The target is a DUF2442 domain-containing protein from Bifidobacterium.

Target sequence: MWVTDAVALDGSHVALRFSDGHCGVLDMSPYMDDGVFKRLRDPNVFKTARAGVSTVEWDNGTIDVAPETAYAQAVPFGA

Starting nanobody, numbered sequentially like the target: QVQLQESGGGLVQAGGSLRLSCAASGSISSNYLMGWYRQAPGKEREFVATIFDDGSAFYADSVKGRFTISRDNAKNTVYLQMNSLKPEDTAVYYCAVIRMPSRDSDDDPYYWGQGTQVTVSS

Folding the sequences together gives this model.
Amino acid sequence: MWVTDAVALDGSHVALRFSDGHCGVLDMSPYMDDGVFKRLRDPNVFKTARAGVSTVEWDNGTIDVAPETAYAQAVPFGA
Amino acid sequence: QVQLQESGGGLVQAGGSLRLSCAASGSISSNYLMGWYRQAPGKEREFVATIFDDGSAFYADSVKGRFTISRDNAKNTVYLQMNSLKPEDTAVYYCAVIRMPSRDSDDDPYYWGQGTQVTVSS
Repeated sequence: MWVTDAVALDGSHVALRFSDGHCGVLDMSPYMDDGVFKRLRDPNVFKTARAGVSTVEWDNGTIDVAPETAYAQAVPFGA
Repeated sequence: QVQLQESGGGLVQAGGSLRLSCAASGSISSNYLMGWYRQAPGKEREFVATIFDDGSAFYADSVKGRFTISRDNAKNTVYLQMNSLKPEDTAVYYCAVIRMPSRDSDDDPYYWGQGTQVTVSS
């Protein structure tokens, strides 16, 4: 299972599409106090969200989230 | 290359309803979201709602249960039904088309309409 598409919706939420066609929204605010994720508090960094090789990434791949975590934590659209 | 035309804004009493429409024209890839943002005087533009091409929708907490987004894919048109309007909902509402960027693109993924004013009087 991997992320095929990603786009920032605002300064803390990313819309995601996964390899099985599942869509969801990932709220990054719970992670923004930790390590490299603190950089996501900057809207100019957060807006760089995109699909990388297997998961969502920011800042040309210097920040990413494990694809298992993204899949487990994304809130499904219209479930 | 994407053109967005909003309509449906206006003046309404608190507790009232409005329905916004936005038609998209031009060349759009098949992998995109449509949505609504709003900007009140003196504030930053904020997210309101978005919808995927399969009808999946996500809402800002401030509008959940009051606003409903829907989409007519044949017309490339998105709608926002706004019920139980409050004075705090007063803003210019912007339609957006949001292209989902690939790892090879640095382009701004957003296409914006010109906005439509919604004013909710107390």

All structures and binding outcomes here are computed predictions, with no affinity measurements behind them.

## Variant 1: position 58

Mutating the binder's CDR2 residue Phe58 to Tyr leaves predicted binding about the same. The ring still lies against the target's Val25 and Phe77, although contact with His13 is lost. The added hydroxyl finds no hydrogen-bond partner on the target, and the starting design remains the running best.

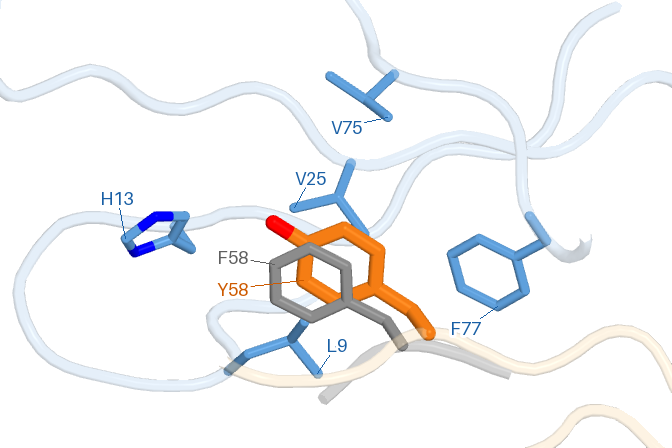
Phe58 to Tyr near target His13, Val25 and Phe77, with the old side chain gray, the new one orange and target residues blue. In every panel, a dashed line is a polar contact in that particular model; the text counts only contacts that most of the models share.

## Variant 2: positions 100 and 103

With Met100 to Arg and Arg103 to Asp in CDR3, the binder is predicted to bind far worse. Met100 had covered the target's Asp5, Ala6, Val7 and Ala15, while Arg103 hydrogen-bonded through its backbone to Arg50 and Ala51. The variant cannot be placed reliably, so its contacts are unknown. A charge on the largely nonpolar patch under position 100 may be costly, but either mutation could be responsible.

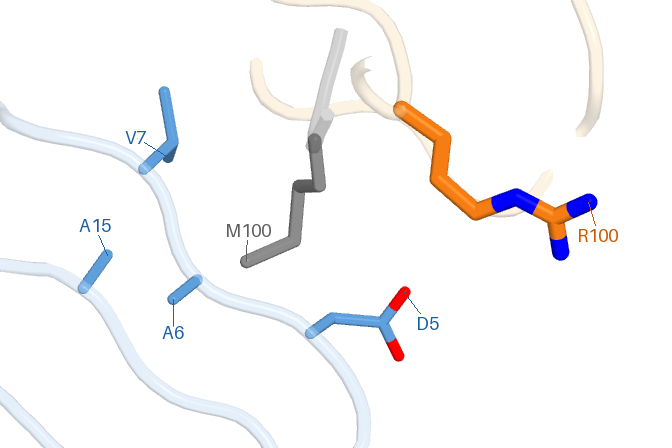
Met100 to Arg, laid onto the earlier pose, near target Asp5, Ala6, Val7 and Ala15.

## Variant 3: positions 99 and 110

The predicted effect of Arg99 to Tyr with Tyr110 to Ala, both in CDR3, is negative. Position 99 only grazes the target's Val7 before and after. Alanine cannot make Tyr110's hydrogen bond to the target's Ala8 backbone, and the binder's Pro109 also leaves Val7. Losing Tyr110 is the likelier cause, though it is not tested alone.

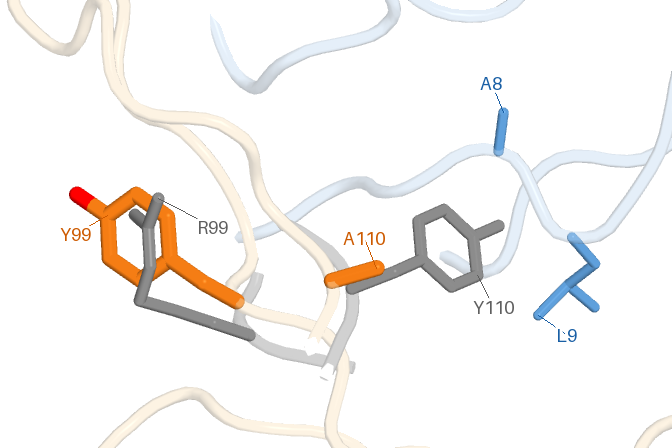
Tyr110 to Ala and Arg99 to Tyr, with target Ala8 and Leu9.

## Variant 4: positions 101 and 102

Pro101 to Tyr and Ser102 to Glu in CDR3 together make little predicted difference. Proline had rested against the target's Val7 and Arg50, whereas tyrosine only brushes Asp5, and Glu102 makes no lasting contact. The binder's Met100 now reaches target Leu16, which may offset the losses.

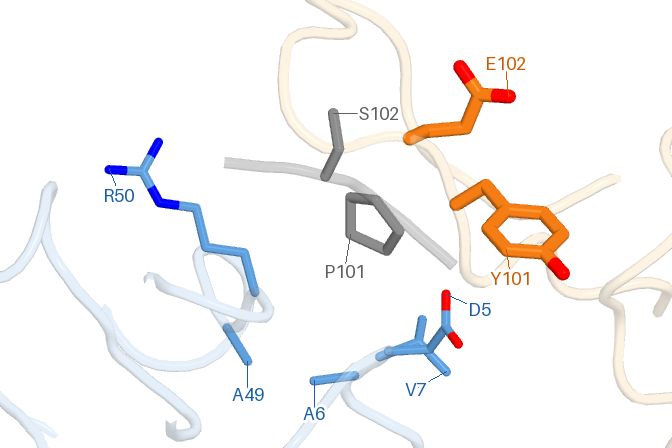
Pro101 to Tyr and Ser102 to Glu near target Asp5, Val7 and Arg50.

## Variant 5: position 106

The CDR3 mutation Asp106 to Tyr comes out level in the prediction. Aspartate had no stable partner, while tyrosine hydrogen-bonds to the target's Arg50 and lies against it and Asn60. These added contacts bring no evident benefit, and the mutation is not kept.

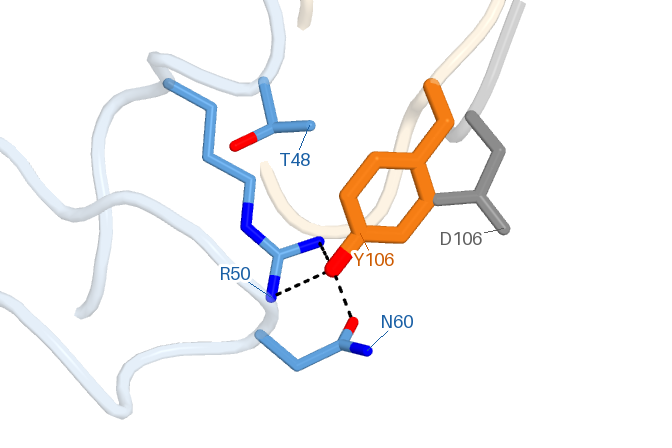
Asp106 to Tyr near target Thr48, Arg50 and Asn60.

## Variant 6: positions 53 and 105

Combining Asp53 to Tyr in CDR2 with Ser105 to Tyr in CDR3 has a neutral predicted effect. The salt bridge from Asp53 to the target's Arg17 disappears, neither tyrosine settles on the target, and the binder's Met100 gains target Leu16. The bridge appears dispensable, perhaps because water competes for both charges.

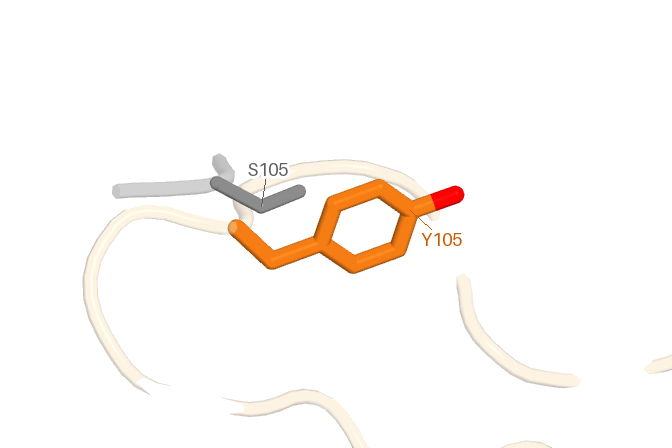
Ser105 to Tyr, with no target residue close enough to be drawn.

## Variant 7: position 31

With Asn31 to Ser in CDR1, the binder is predicted to bind about as well as before. The shorter serine gives up the hydrogen bond to the target's Asp5 and keeps only a glancing contact, suggesting that this bond contributes little.

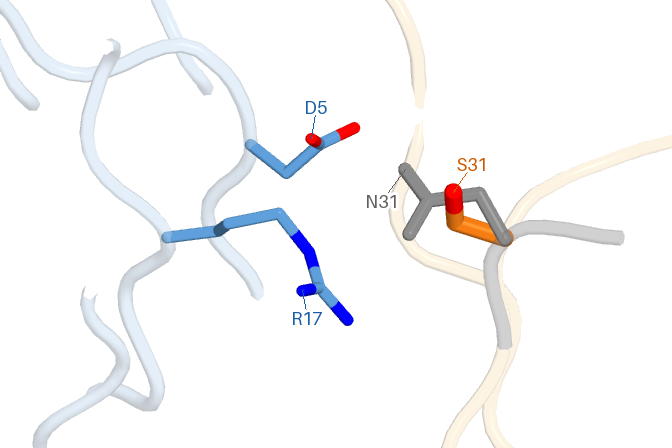
Asn31 to Ser near target Asp5 and Arg17.

## Variant 8: positions 33 and 103

Leu33 to Ile in CDR1, paired with Arg103 to Ser in CDR3, comes out behind in the prediction. Ile33 meets the target's Val7 more firmly than leucine did, and the binder's Phe58 gains target Leu9, though Pro101 slips off Val7. Ser103 loses the backbone hydrogen bonds to the target's Arg50 and Ala51 and the contact with Gly52 and Val53. Arginine's side chain may hold its backbone against this target loop, but the two mutations' effects cannot be separated.

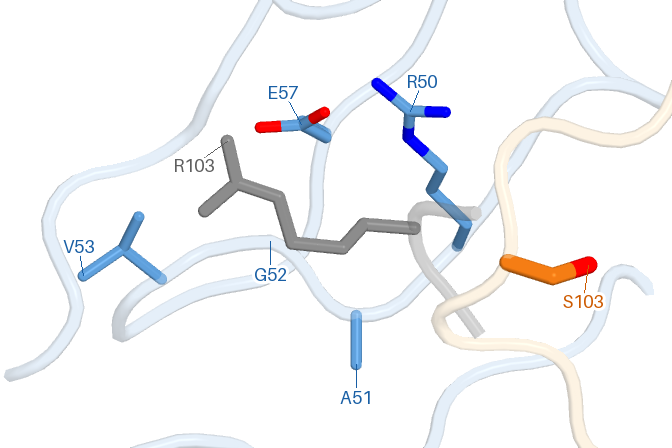
Arg103 to Ser near target Arg50, Ala51, Gly52 and Val53.

## Variant 9: position 101

For Pro101 to Gln in CDR3, the predicted effect is positive. Glutamine stays against the target's Arg50 and forms backbone-to-backbone hydrogen bonds with Ala6 and Ala51, linking the binder to both a target strand and a loop. The binder's Met100 also gains target Leu16.

Unlike proline, glutamine has a backbone NH to donate, which probably helps. Tyrosine had one too in variant 4 without forming these bonds, so the side chain also seems to matter. This variant becomes the running best.

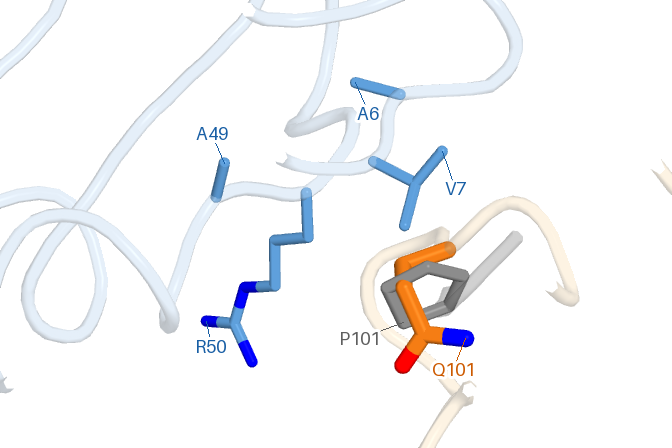
Pro101 to Gln near target Ala6, Val7, Ala49 and Arg50.

## Variant 10: position 58

Phe58 to Tyr, now alongside Gln101, leaves the prediction essentially unchanged. Tyrosine keeps the target's Val25 but loses His13 and Phe77. The exact contacts of this ring appear to matter little.

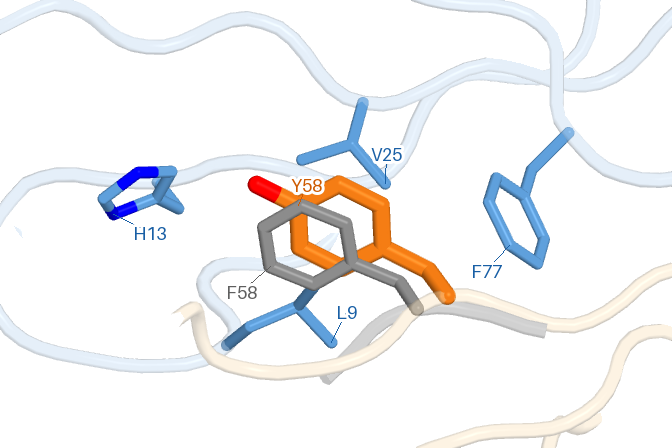
Phe58 to Tyr near target His13, Val25 and Phe77.

## Variant 11: position 101

The Gln101 to Tyr variant is predicted to bind worse than the running best. The backbone bonds to the target's Ala6 and Ala51 vanish, leaving a faint contact with Asp5. The binder's Arg103 also loses its bond to target Ala51 and its contact with Gly52. As in variant 4, the bulky ring seems to keep this stretch of CDR3 from pairing closely with the target backbone.

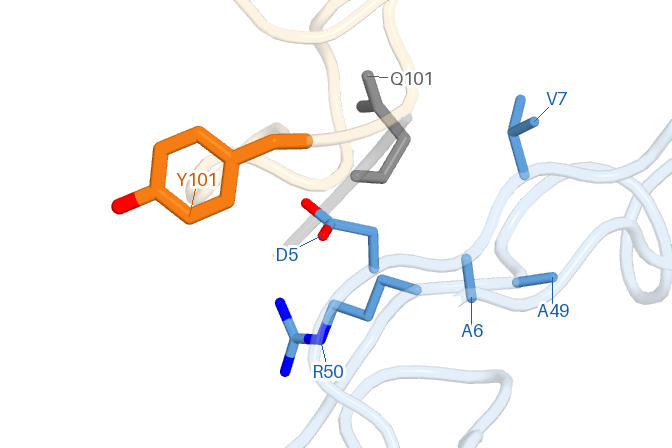
Gln101 to Tyr near target Asp5, Ala6 and Arg50.

## Variant 12: position 33

Shortening Leu33 to Ala in CDR1 has a negative predicted effect. Leucine only skims the target's Val7, Leu9 and Ala15, but alanine loses even that, and the backbone bond between binder Ala57 and target Gly78 goes too. Leucine may fill space and support neighboring CDR2, doing more than its light contacts suggest.

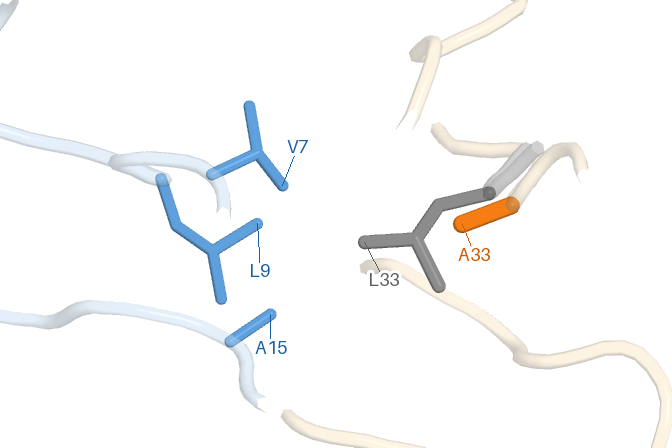
Leu33 to Ala near target Val7, Leu9 and Ala15.

## Variant 13: positions 52 and 58

In CDR2, Phe52 to Trp with Phe58 to Tyr is predicted to bind much like the running best. Tryptophan retains the target's Ala15, Cys23 and Phe77 and adds Gly24, while Tyr58 keeps Val25 and Phe77 but loses His13. A larger ring at 52 evidently fits, with no apparent advantage.

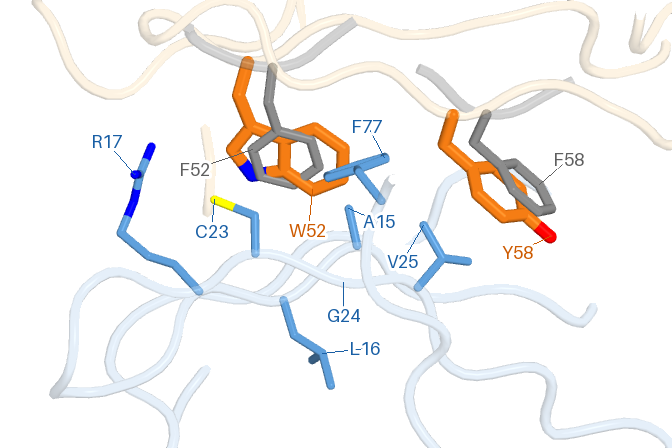
Phe52 to Trp and Phe58 to Tyr near target Ala15, Cys23, Gly24, Val25 and Phe77.

## Variant 14: position 52

Phe52 to Leu comes out far ahead in the prediction. Leucine keeps the target's Cys23 and Phe77 and gives up Ala15, while the binder's Phe58 gains target Val75. These changes alone hardly explain so large a gain. A compact, branched side chain may let CDR2 seat better on this nonpolar surface than either aromatic ring does. Leu52 joins Gln101 in the running best.

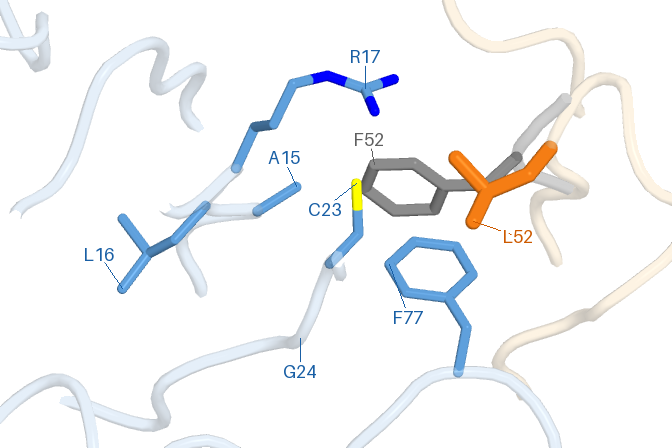
Phe52 to Leu near target Ala15, Cys23 and Phe77.

## Variant 15: positions 33 and 98

Leu33 to Trp in CDR1 and Ile98 to Ser in CDR3 have a strongly negative predicted effect. Leu33 had come to rest on the target's Phe77, whereas tryptophan contacts Val7, Ala15 and Cys23. Ser98 loses target Val7, as do the binder's Gln101 and Pro109, although Tyr110 gains it. The bond from binder Asn31 to target Asp5 also breaks. Crowding at 33, lost nonpolar cover at 98, or both could be the cause.

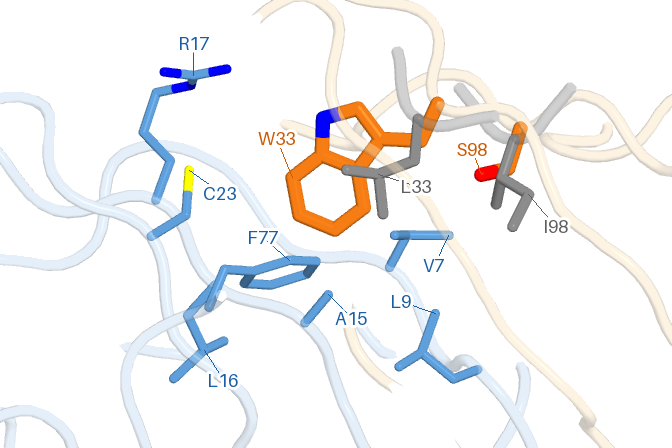
Leu33 to Trp and Ile98 to Ser near target Val7, Ala15, Cys23 and Phe77.

## Variant 16: position 56

Predicted binding holds steady with Ser56 to Gly in CDR2. Serine's contact with the target's Phe77 fades to a light touch on Phe77 and Gly78. The binder's Phe58 trades target Val75 for His13, and Gln101 leaves target Val7. The serine side chain seems to add little.

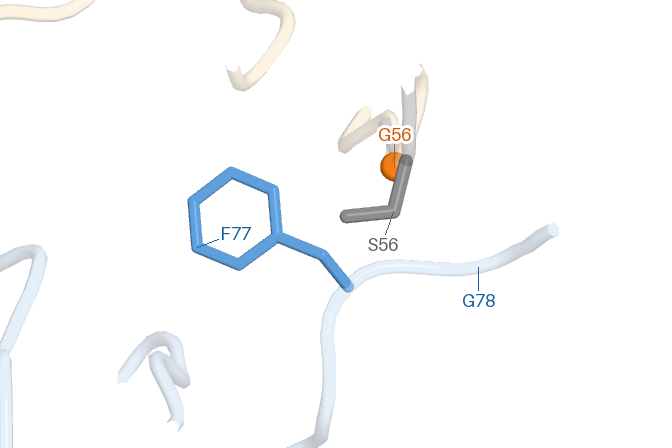
Ser56 to Gly near target Phe77 and Gly78.

## Variant 17: position 103

With Arg103 to Lys in CDR3, the binder is predicted to bind far worse. Arginine had paired its backbone with the target's Ala51 and lain along Gly52 and Val53, despite the like charge of nearby Arg50. Lysine instead bonds to the backbone of target Thr4, Gly52 and Val53, and the pose shifts.

Among other rearrangements, the binder's Tyr37 and Thr50 lose contact with target Leu9 and Phe77, respectively, and Asn31 loses its bond to Asp5. Since the charge is preserved, arginine's length and flat guanidinium group are probably what suit this loop.

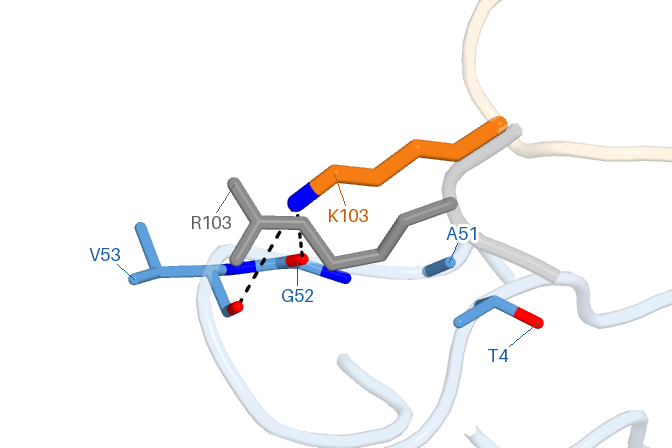
Arg103 to Lys, with the old binder laid onto the new pose, near target Thr4, Ala51, Gly52 and Val53.

## Variant 18: position 58

Phe58 to Val in CDR2 is neutral in the prediction. Valine still reaches the target's Val25 and Phe77 and loses only Val75. A modest nonpolar side chain appears sufficient here.

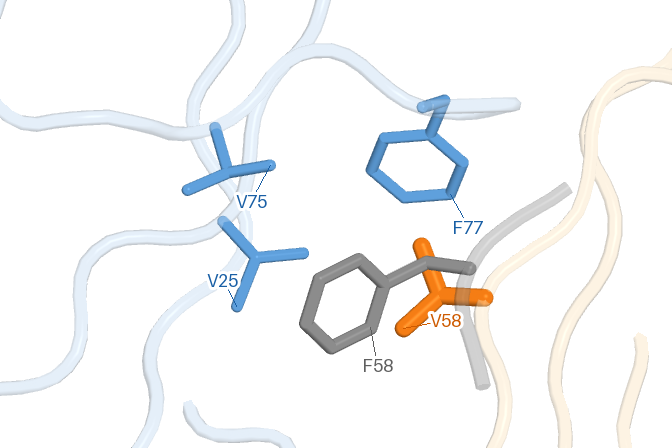
Phe58 to Val near target Val25, Val75 and Phe77.

## Variant 19: positions 100 and 102

The variant carrying Met100 to Trp and Ser102 to Thr in CDR3 is predicted to bind better. Tryptophan keeps methionine's contacts with the target's Asp5, Ala6, Val7, Ala15 and Leu16 and extends to Arg17 and Cys23. Thr102, like serine, stays at the fringe of the interface.

The binder's Lys64 gains a bond to the target's Ala79 backbone, Arg103 trades target Val53 for Arg50, and Asn31 loses its bond to target Asp5. Broader cover of the target strands by the indole ring is the likely benefit, though neither mutation is tested alone. Both are carried forward.

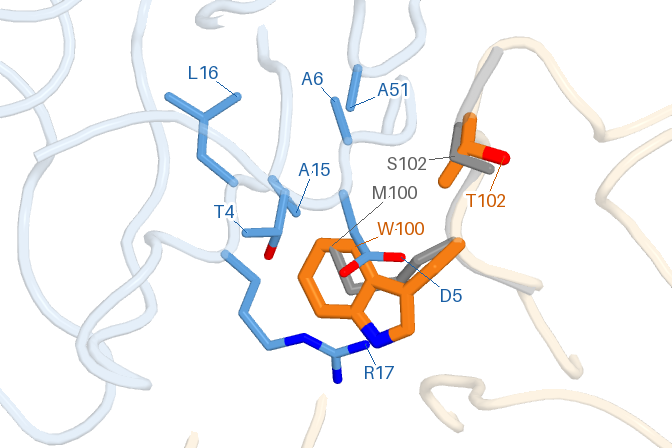
Met100 to Trp and Ser102 to Thr near target Asp5, Ala6, Ala15, Leu16, Arg17 and Ala51.

## What the predictions favor

Variant 19 is the overall best, carrying Phe52 to Leu, Met100 to Trp, Pro101 to Gln and Ser102 to Thr. It is predicted to bind far better than the starting design, with a confidently modelled interface.

Final sequence: QVQLQESGGGLVQAGGSLRLSCAASGSISSNYLMGWYRQAPGKEREFVATILDDGSAFYADSVKGRFTISRDNAKNTVYLQMNSLKPEDTAVYYCAVIRWQTRDSDDDPYYWGQGTQVTVSS

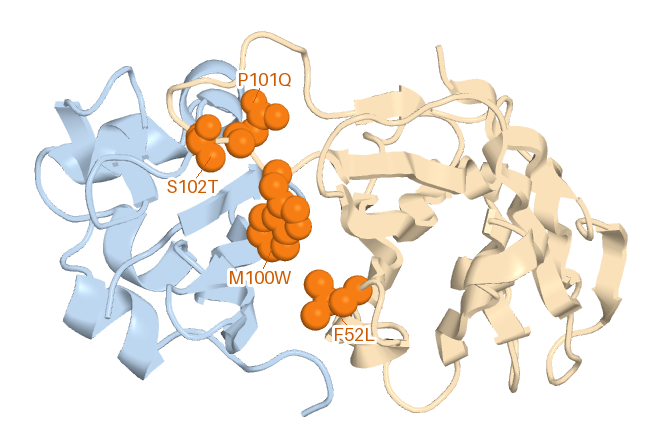
The final complex, with the target pale blue, the binder pale orange and side chains that differ from the start as orange spheres.

The predictions favor nonpolar cover of the target's strands and Phe77. In the binder, this means a broad hydrophobic side chain at 100, Ile98 over target Val7, and leucine at 33 and 52. Binder position 58 accepts Phe, Tyr or Val. Framework residues Tyr37 and Phe47, not varied here, meet target Leu9.

The polar contacts that seem to matter involve the target's backbone: binder Gln101 pairs with Ala6 and Ala51, Arg103 with Ala51, and Tyr110 with Ala8. Side-chain bonds to target Asp5 and Arg17 appear expendable, and an extra one to Arg50 brings no predicted gain.

The predictions disfavor an aromatic ring at binder position 52 relative to leucine, proline or tyrosine at 101 relative to glutamine, alanine at 33, and even lysine in place of Arg103. On the weaker evidence of paired mutations, they also argue against a charge at 100, tryptophan at 33, and small side chains at 98 or 110.